Student: The target is the ribosome assembly RNA-binding protein YhbY, from Eubacteriales.

Target sequence: MINGKQRAMLRKMGNRLDPTIQIGKGGINENVINEARRELFDKELVKISVLRNVPESTKQISDEIARQTGAEVVQVIGRKFVLYKRNEEEPIIML

Starting nanobody: DVQLQASGGGSVQAGGSLRLSCVASQNIDKFYFFGWYRQVPGSQRERVALIVIGMANYAGSVEGRFTISRDNAKNSIYLQMNNLKPEDSAVYYCRARDSGSYWGQGTQVTVSS

The predicted pose of the binder on its target:
């Protein structure tokens, strides 16, 4: 679990990210999870956007994707959220 | 496919300064990660200073003394090392990442007390 100082640093990094994954009418599916895992492995951070046609709340979606990827939710702002997962083999972000 | 060339190492007295350079064979605009690592014989390579998604991030032992920067026009990443200590002696390696990971050859930094 990341602490408050670590979360604040990750939020600063997340503010600079553009979304690379969009969740639409297909919802959370295997492709979304695999893309999130790949981004987390590569960058330890990923920003995901939820399109307006999705009935679930952004928080519900962020919690579920975090659960399936083993990531932590860094922030939820509007229809976007940022996940963090340390790459235990080759960590890059120094917290 | 991407080549990184590190240079700028040398010998310096404690308290001195050095500036390391790492030149890439391609435009560095595409990389989300740049970093300097260092290694002493018998130890694992350790992270020193990184730029991750445009943000600089430092090991605690070098914070305030080292500054990582980049110059996209010159395809170069720099490490300005000030107030050097004998503990900073190591081979320094630069690294860049996109979907792949690329390492430069090392440059030796030796700090005498």

Tutor: Every structure and outcome here is a computer prediction, not a measurement.

Student: Numbering each chain sequentially, what does Asn57Arg do to the nanobody?

Tutor: Asn57, in CDR2, rests against the target's Met94 and hydrogen-bonds to its backbone. The mutant is predicted to bind more weakly than the starting design, our reference. The model cannot place it reliably, but a long, charged side chain may be a poor neighbor for methionine.

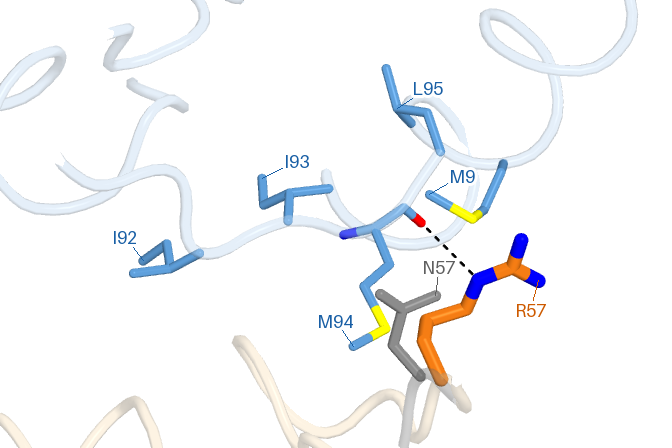
Asn57Arg near the target's Ile92 and Met94, with the old side chain in gray, the new one in orange and target residues in blue. These views use one predicted model apiece and draw its polar contacts as dashes; a bond that most other predictions lack is treated as absent in the text.

Student: And Asn57Ser?

Tutor: This replaces the same Met94 partner, and predicted binding is about unchanged. Serine keeps the contact without the hydrogen bond, suggesting that bond is dispensable. Elsewhere, binder Val52 meets the target's Met13, while binder Tyr32 loses its packing against the target's Asp42. The reference stays.

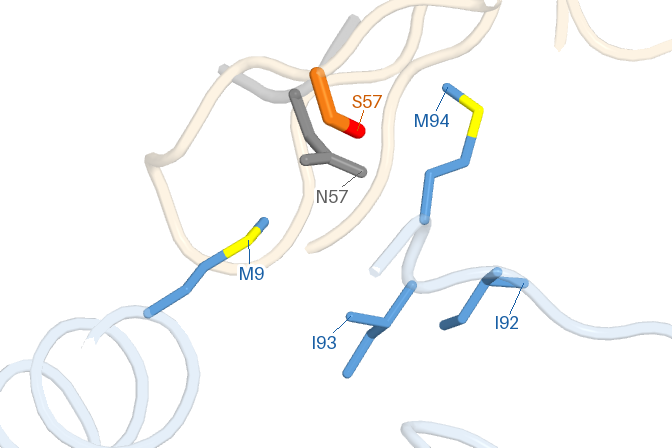
Asn57Ser beside the target's Ile92, Ile93 and Met94.

Student: What about Phe33Asn + Arg97Lys?

Tutor: Phe33, in CDR1, lies against the target's Ile92, and Arg97, in CDR3, hydrogen-bonds to the backbone of its Asp42. The calculation rates the pair about level with the reference, which we keep. Asn33 still reaches Ile92, while Lys97 only grazes Asp42 and Glu90. Neither the ring nor the hydrogen bond seems essential.

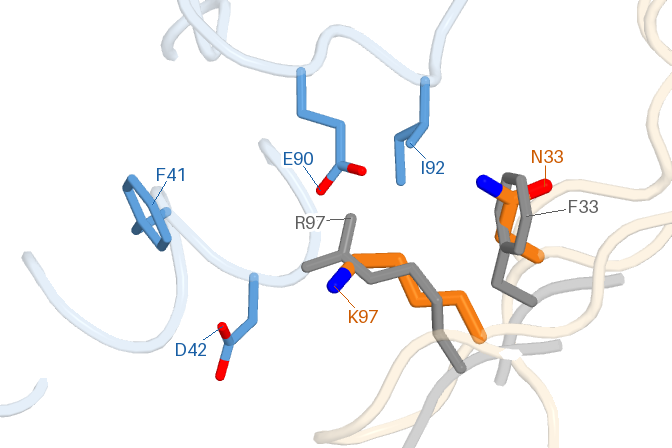
Phe33Asn + Arg97Lys with the target's Asp42, Glu90 and Ile92.

Student: How does Tyr58Arg fare?

Tutor: Tyr58, in CDR2, just brushes the target's Met94. The mutant is far less likely to bind, by the model, and has no dependable bound structure. Losing so faint a contact doesn't explain that. Perhaps the tyrosine supports the nanobody's own structure.

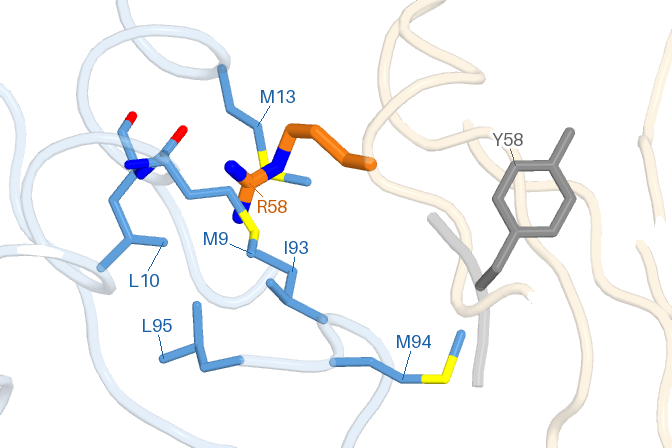
Tyr58Arg laid onto the earlier design's pose, near the target's Met13, Ile93 and Met94.

Student: What happens with Leu50Arg + Ala59Phe?

Tutor: Both are in CDR2, where Leu50 nestles against the target's Ile92 and Met94, and Ala59 skims Met94. The calculation strongly disfavors the pair and settles on no clear arrangement. Charge against a nonpolar patch could be responsible, as could the added bulk at 59.

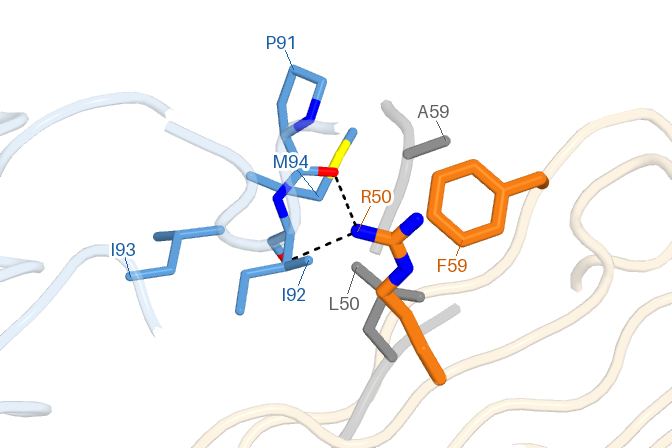
Leu50Arg + Ala59Phe near the target's Ile92 and Met94.

Student: And Phe33Tyr + Val52Gly?

Tutor: Phe33 contacts the target's Ile92, and Val52, in CDR2, lightly touches Ile92 and Ile93. We expect a much weaker binder, with its placement uncertain. Glycine might loosen CDR2, or tyrosine's hydroxyl might fit badly, but the two effects can't be separated.

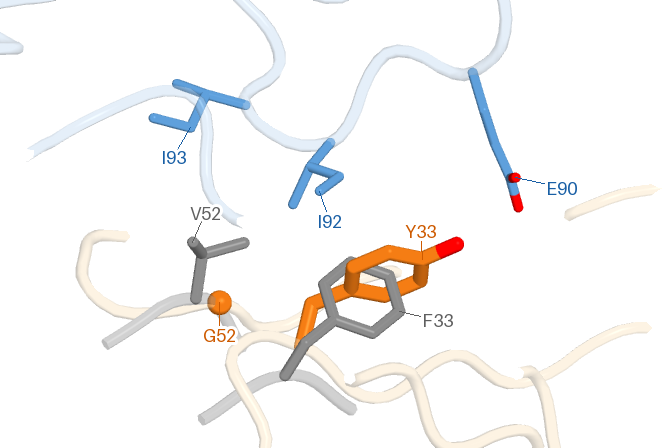
Phe33Tyr + Val52Gly near the target's Glu90, Ile92 and Ile93.

Student: What does Leu50Tyr do alone?

Tutor: It replaces the leucine lying against the target's Ile92 and Met94, and is predicted to weaken binding. There is no trustworthy structure to inspect, but the space may suit leucine's shape better than a large ring. The starting design remains the reference.

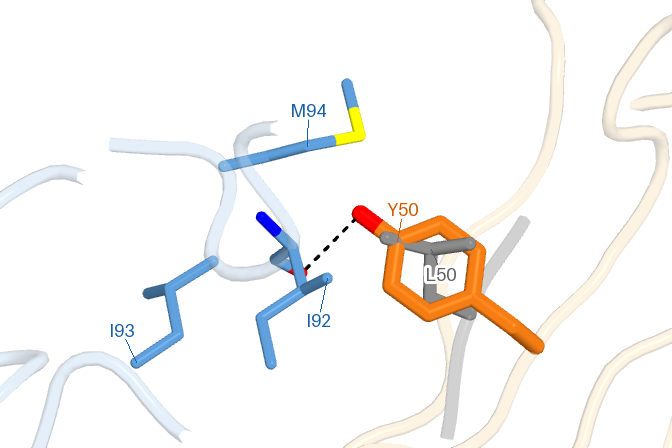
Leu50Tyr beside the target's Ile92, Ile93 and Met94.

Student: How about Met55Glu + Ser99Tyr?

Tutor: Met55, in CDR2, lies along Lys12, Met13 and Arg16 on a target helix, while Ser99, in CDR3, has no steady partner. This mutant is far more likely to bind, by the model, and becomes the reference.

Glu55 keeps methionine's contacts and adds salt bridges to Lys12 and Arg16, while Tyr99 grazes the target's Arg38 and Asp42. Binder Val52 and Ile53 now meet Met13. In exchange, Leu50 leaves Met94, and Gly54 and Asn57 lose their hydrogen bonds to Arg16 and Met94, respectively. Pairing an acid with basic neighbors is the likeliest explanation, though Tyr99 may contribute.

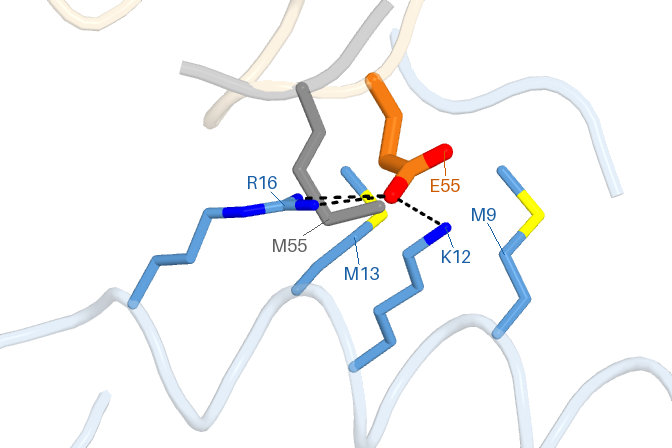
Met55Glu with the target's Lys12, Met13 and Arg16.

Student: From there, what does Glu55Pro do?

Tutor: Glu55 touches the target's Met13 and pairs with Lys12 and Arg16. Proline is predicted to weaken binding greatly, and the model finds no convincing complex. It cannot form those salt bridges, and its rigid backbone may also distort the loop.

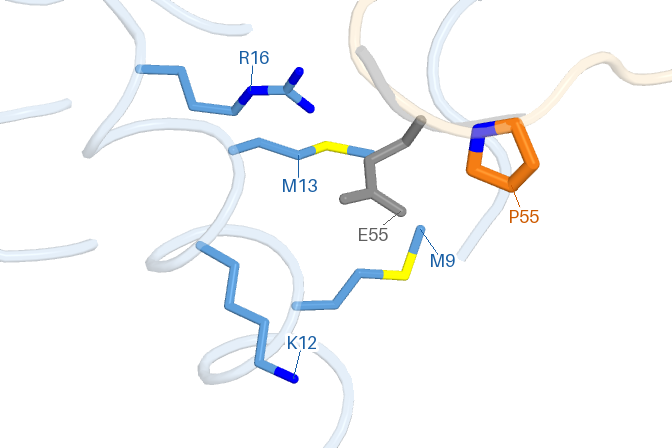
Glu55Pro near the target's Lys12, Met13 and Arg16.

Student: And Gly54Gln + Glu55Asp?

Tutor: Gly54 sits at the edge of the target's Arg16, next to Glu55 and its salt bridges. The pair is heavily disfavored by the calculation, with no reliable placement, so the reference stands. Aspartate keeps the charge but may be too short, or the turn may need glycine's flexibility at 54.

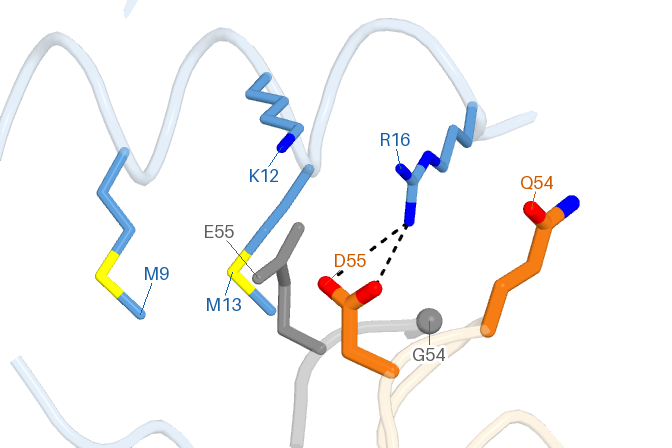
Gly54Gln + Glu55Asp near the target's Lys12, Met13 and Arg16.

Student: What comes of Phe33Met + Asn57Trp?

Tutor: Phe33 leans on the target's Ile92. Asn57 now hydrogen-bonds to that residue's backbone and touches Met94. The mutant is expected to be a stronger binder and takes over as the reference.

Trp57 lies against Met94, while Met33 has no steady contact. Binder Tyr32 reaches Ile92, Leu50 regains Met94, and framework Arg47 hydrogen-bonds to the backbone of the target's Pro91. A broad aromatic ring plausibly suits methionine, but either mutation could drive the gain.

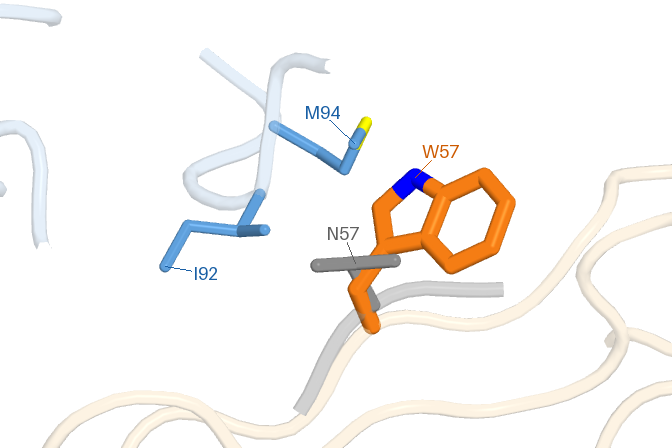
Asn57Trp beside the target's Ile92 and Met94.

Student: What about Tyr32Pro + Leu50Ile?

Tutor: Tyr32, in CDR1, contacts the target's Asp42, Lys43 and Ile92 and hydrogen-bonds to the Asp42 backbone. Leu50 touches Met94. The model finds this mutant less likely to bind, so we keep the reference.

Pro32 retains only Lys43, and Ile50 makes glancing contact with Ile92 and Met94. Binder Tyr99 loses the hydrogen bond and packing it had developed with the target's Glu39, and Ile53 loses a backbone hydrogen bond to Arg16. Met33, Val52 and Arg97 gain contacts, but apparently not enough to offset the thinner coverage.

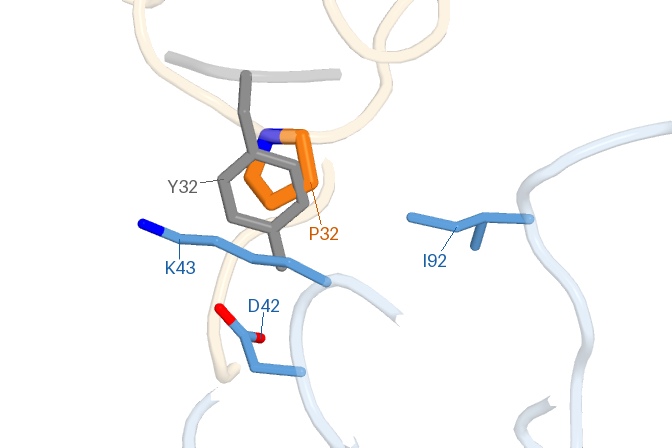
Tyr32Pro with the target's Asp42, Lys43 and Ile92.

Student: And Arg97Lys + Asp98Asn?

Tutor: In CDR3, Arg97 now only skirts the target's Asp42, Glu90 and Ile92, and Asp98 has no stable contact. The calculation favors the mutant, making it the new reference. Lys97 brushes Asp42, Asn98 still has no partner, and binder Met33 settles against Ile92. These contacts explain little, although removing a negative charge near an acidic part of the target might help.

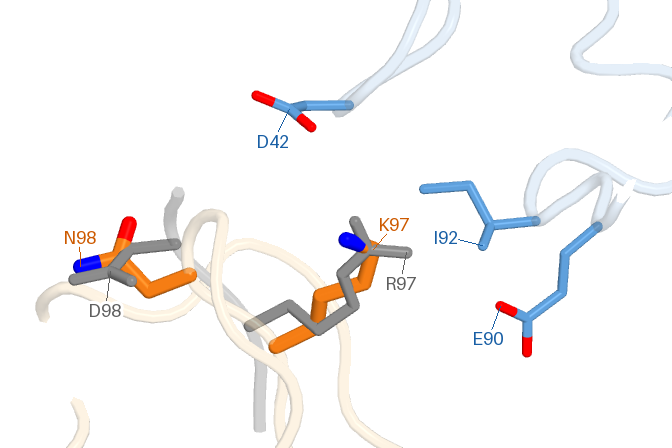
Arg97Lys + Asp98Asn near the target's Asp42, Glu90 and Ile92.

Student: What does Tyr32Trp do?

Tutor: Tyr32 spans the target's Asp42, Lys43 and Ile92, with its hydrogen bond to the Asp42 backbone. The change is predicted to strengthen binding, and we carry it forward. Trp32 lies against Asp42 and Lys43 without the hydrogen bond or the Ile92 contact, and binder Ile53 now reaches Lys43 too. Covering this spot with a broad ring seems to matter more than that bond, which also fits the result with proline.

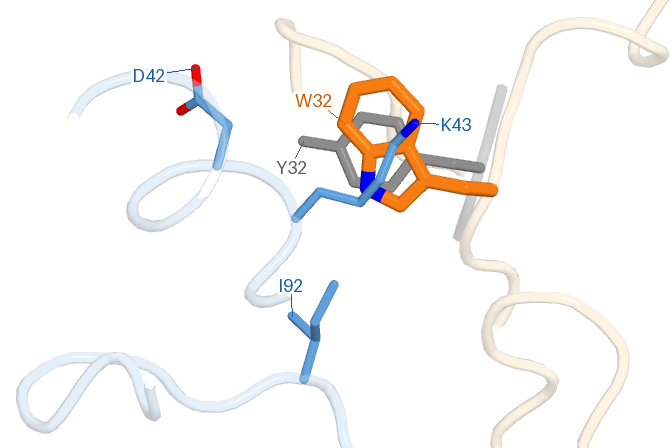
Tyr32Trp with the target's Asp42, Lys43 and Ile92.

Student: How does Ile53Met + Arg95Pro turn out?

Tutor: Ile53, in CDR2, sits among the target's Met13, Leu17, Lys43 and Leu45, and its backbone hydrogen-bonds to Arg16. Arg95, in CDR3, forms a salt bridge with the target's Glu90. Here the expectation is a far weaker binder.

Met53 loses Leu17 and the hydrogen bond, and Pro95 has no lasting contact. Binder Gly54 picks up a bond to Arg16, and Val52 meets Ile93. The lost salt bridge, a poorer nonpolar fit or proline's backbone constraint could each contribute.

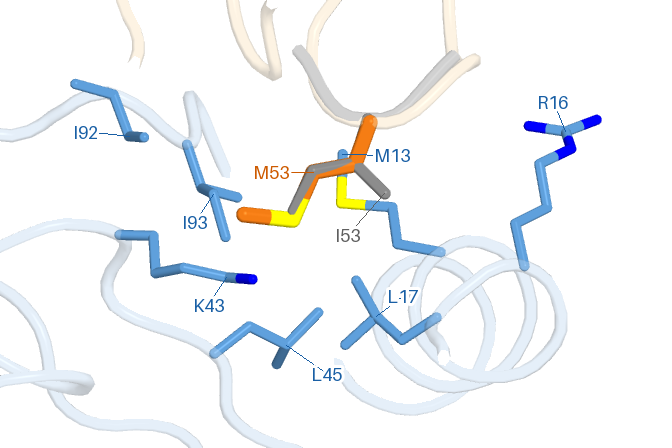
Ile53Met among the target's Met13, Arg16, Leu17, Lys43 and Leu45.

Student: And Glu55Trp + Trp57Lys?

Tutor: Glu55 pairs with the target's Lys12 and Arg16 and touches Met13, while Trp57 covers Met94. The calculation strongly disfavors the combination, leaving the reference in place.

Trp55 touches the same helix residues without salt bridges, and Lys57 contacts the target's Met9 and Met94. Binder Arg47 bonds to the Ile93 backbone but sits near the target's like-charged Arg86, and the backbone bond to Arg16 shifts from Ile53 to Gly54. Contact alone probably cannot replace charge pairing at 55, and lysine at 57 may share arginine's earlier difficulty.

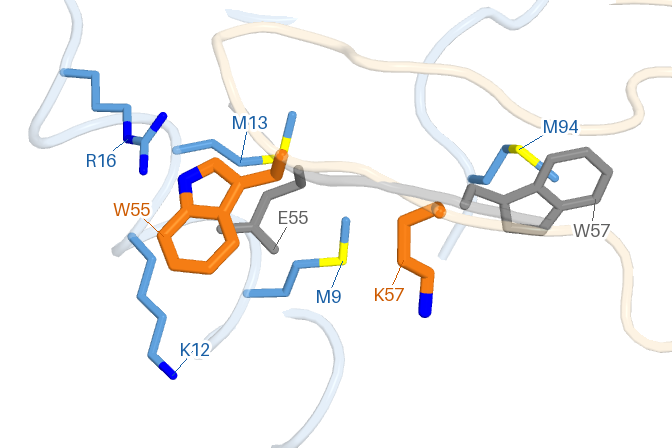
Glu55Trp + Trp57Lys with the target's Met9, Lys12, Met13, Arg16 and Met94.

Student: What about Arg95Lys?

Tutor: Arg95 is the salt-bridge partner of the target's Glu90. Predicted binding is essentially the same, and the reference stays. Lysine preserves the bridge, so either positive side chain seems to serve.

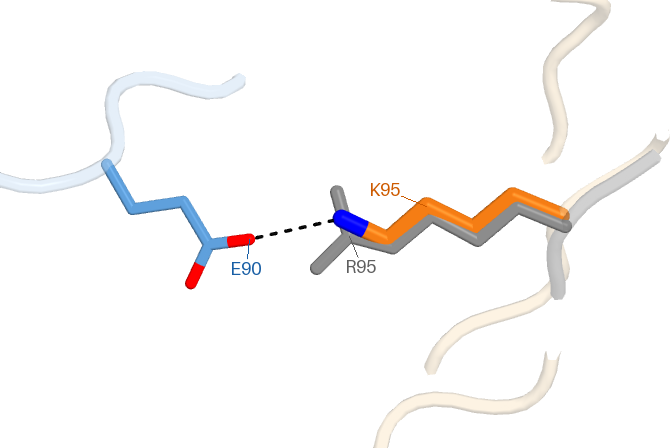
Arg95Lys beside the target's Glu90.

Student: Which design comes out best overall?

Tutor: The one carrying Tyr32Trp + Phe33Met + Met55Glu + Asn57Trp + Arg97Lys + Asp98Asn + Ser99Tyr. It is expected to be a far stronger binder than the starting nanobody, and its interface is modelled with confidence.

Final sequence: DVQLQASGGGSVQAGGSLRLSCVASQNIDKFWMFGWYRQVPGSQRERVALIVIGEAWYAGSVEGRFTISRDNAKNSIYLQMNNLKPEDSAVYYCRAKNYGSYWGQGTQVTVSS

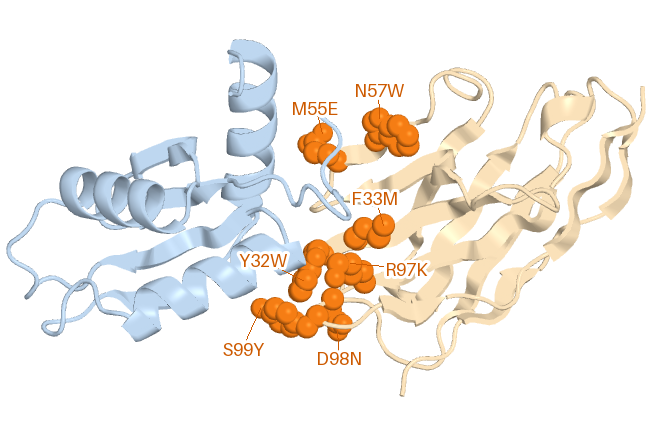
The whole final complex, with the target in pale blue, the binder in pale orange and side chains that differ from the start as orange spheres.

Student: So what does this target want from a binder?

Tutor: The predictions favor matched charges around a nonpolar core. Glutamate at binder position 55 pairs with the target's Lys12 and Arg16, and arginine or lysine at 95 pairs with Glu90. Between them, Ile53 fits among the target's Met13, Leu17, Lys43 and Leu45, while Val52 touches Met13 and Ile92.

Broad aromatic side chains are favored around that core: Trp32 against the target's Asp42 and Lys43, Trp57 against Met94, and Tyr99 against Glu39 and Asp42, with a hydrogen bond to Glu39. Of these, only Trp32 shows its predicted benefit as a single mutation. Met33 and Lys97 meet the target's Ile92, though those positions seem more tolerant, and framework Arg47 contacts Pro91 and Met94.

The calculations argue for keeping Leu50 and Tyr58, and against arginine at 57 or 58, tyrosine at 50 and proline at 55. With less certainty, because the evidence comes from paired mutations, they also discourage replacing Val52, Ile53 or Gly54, putting aspartate or tryptophan at 55, adding positive charge at 50 or lysine at 57, and placing proline at 32 or 95.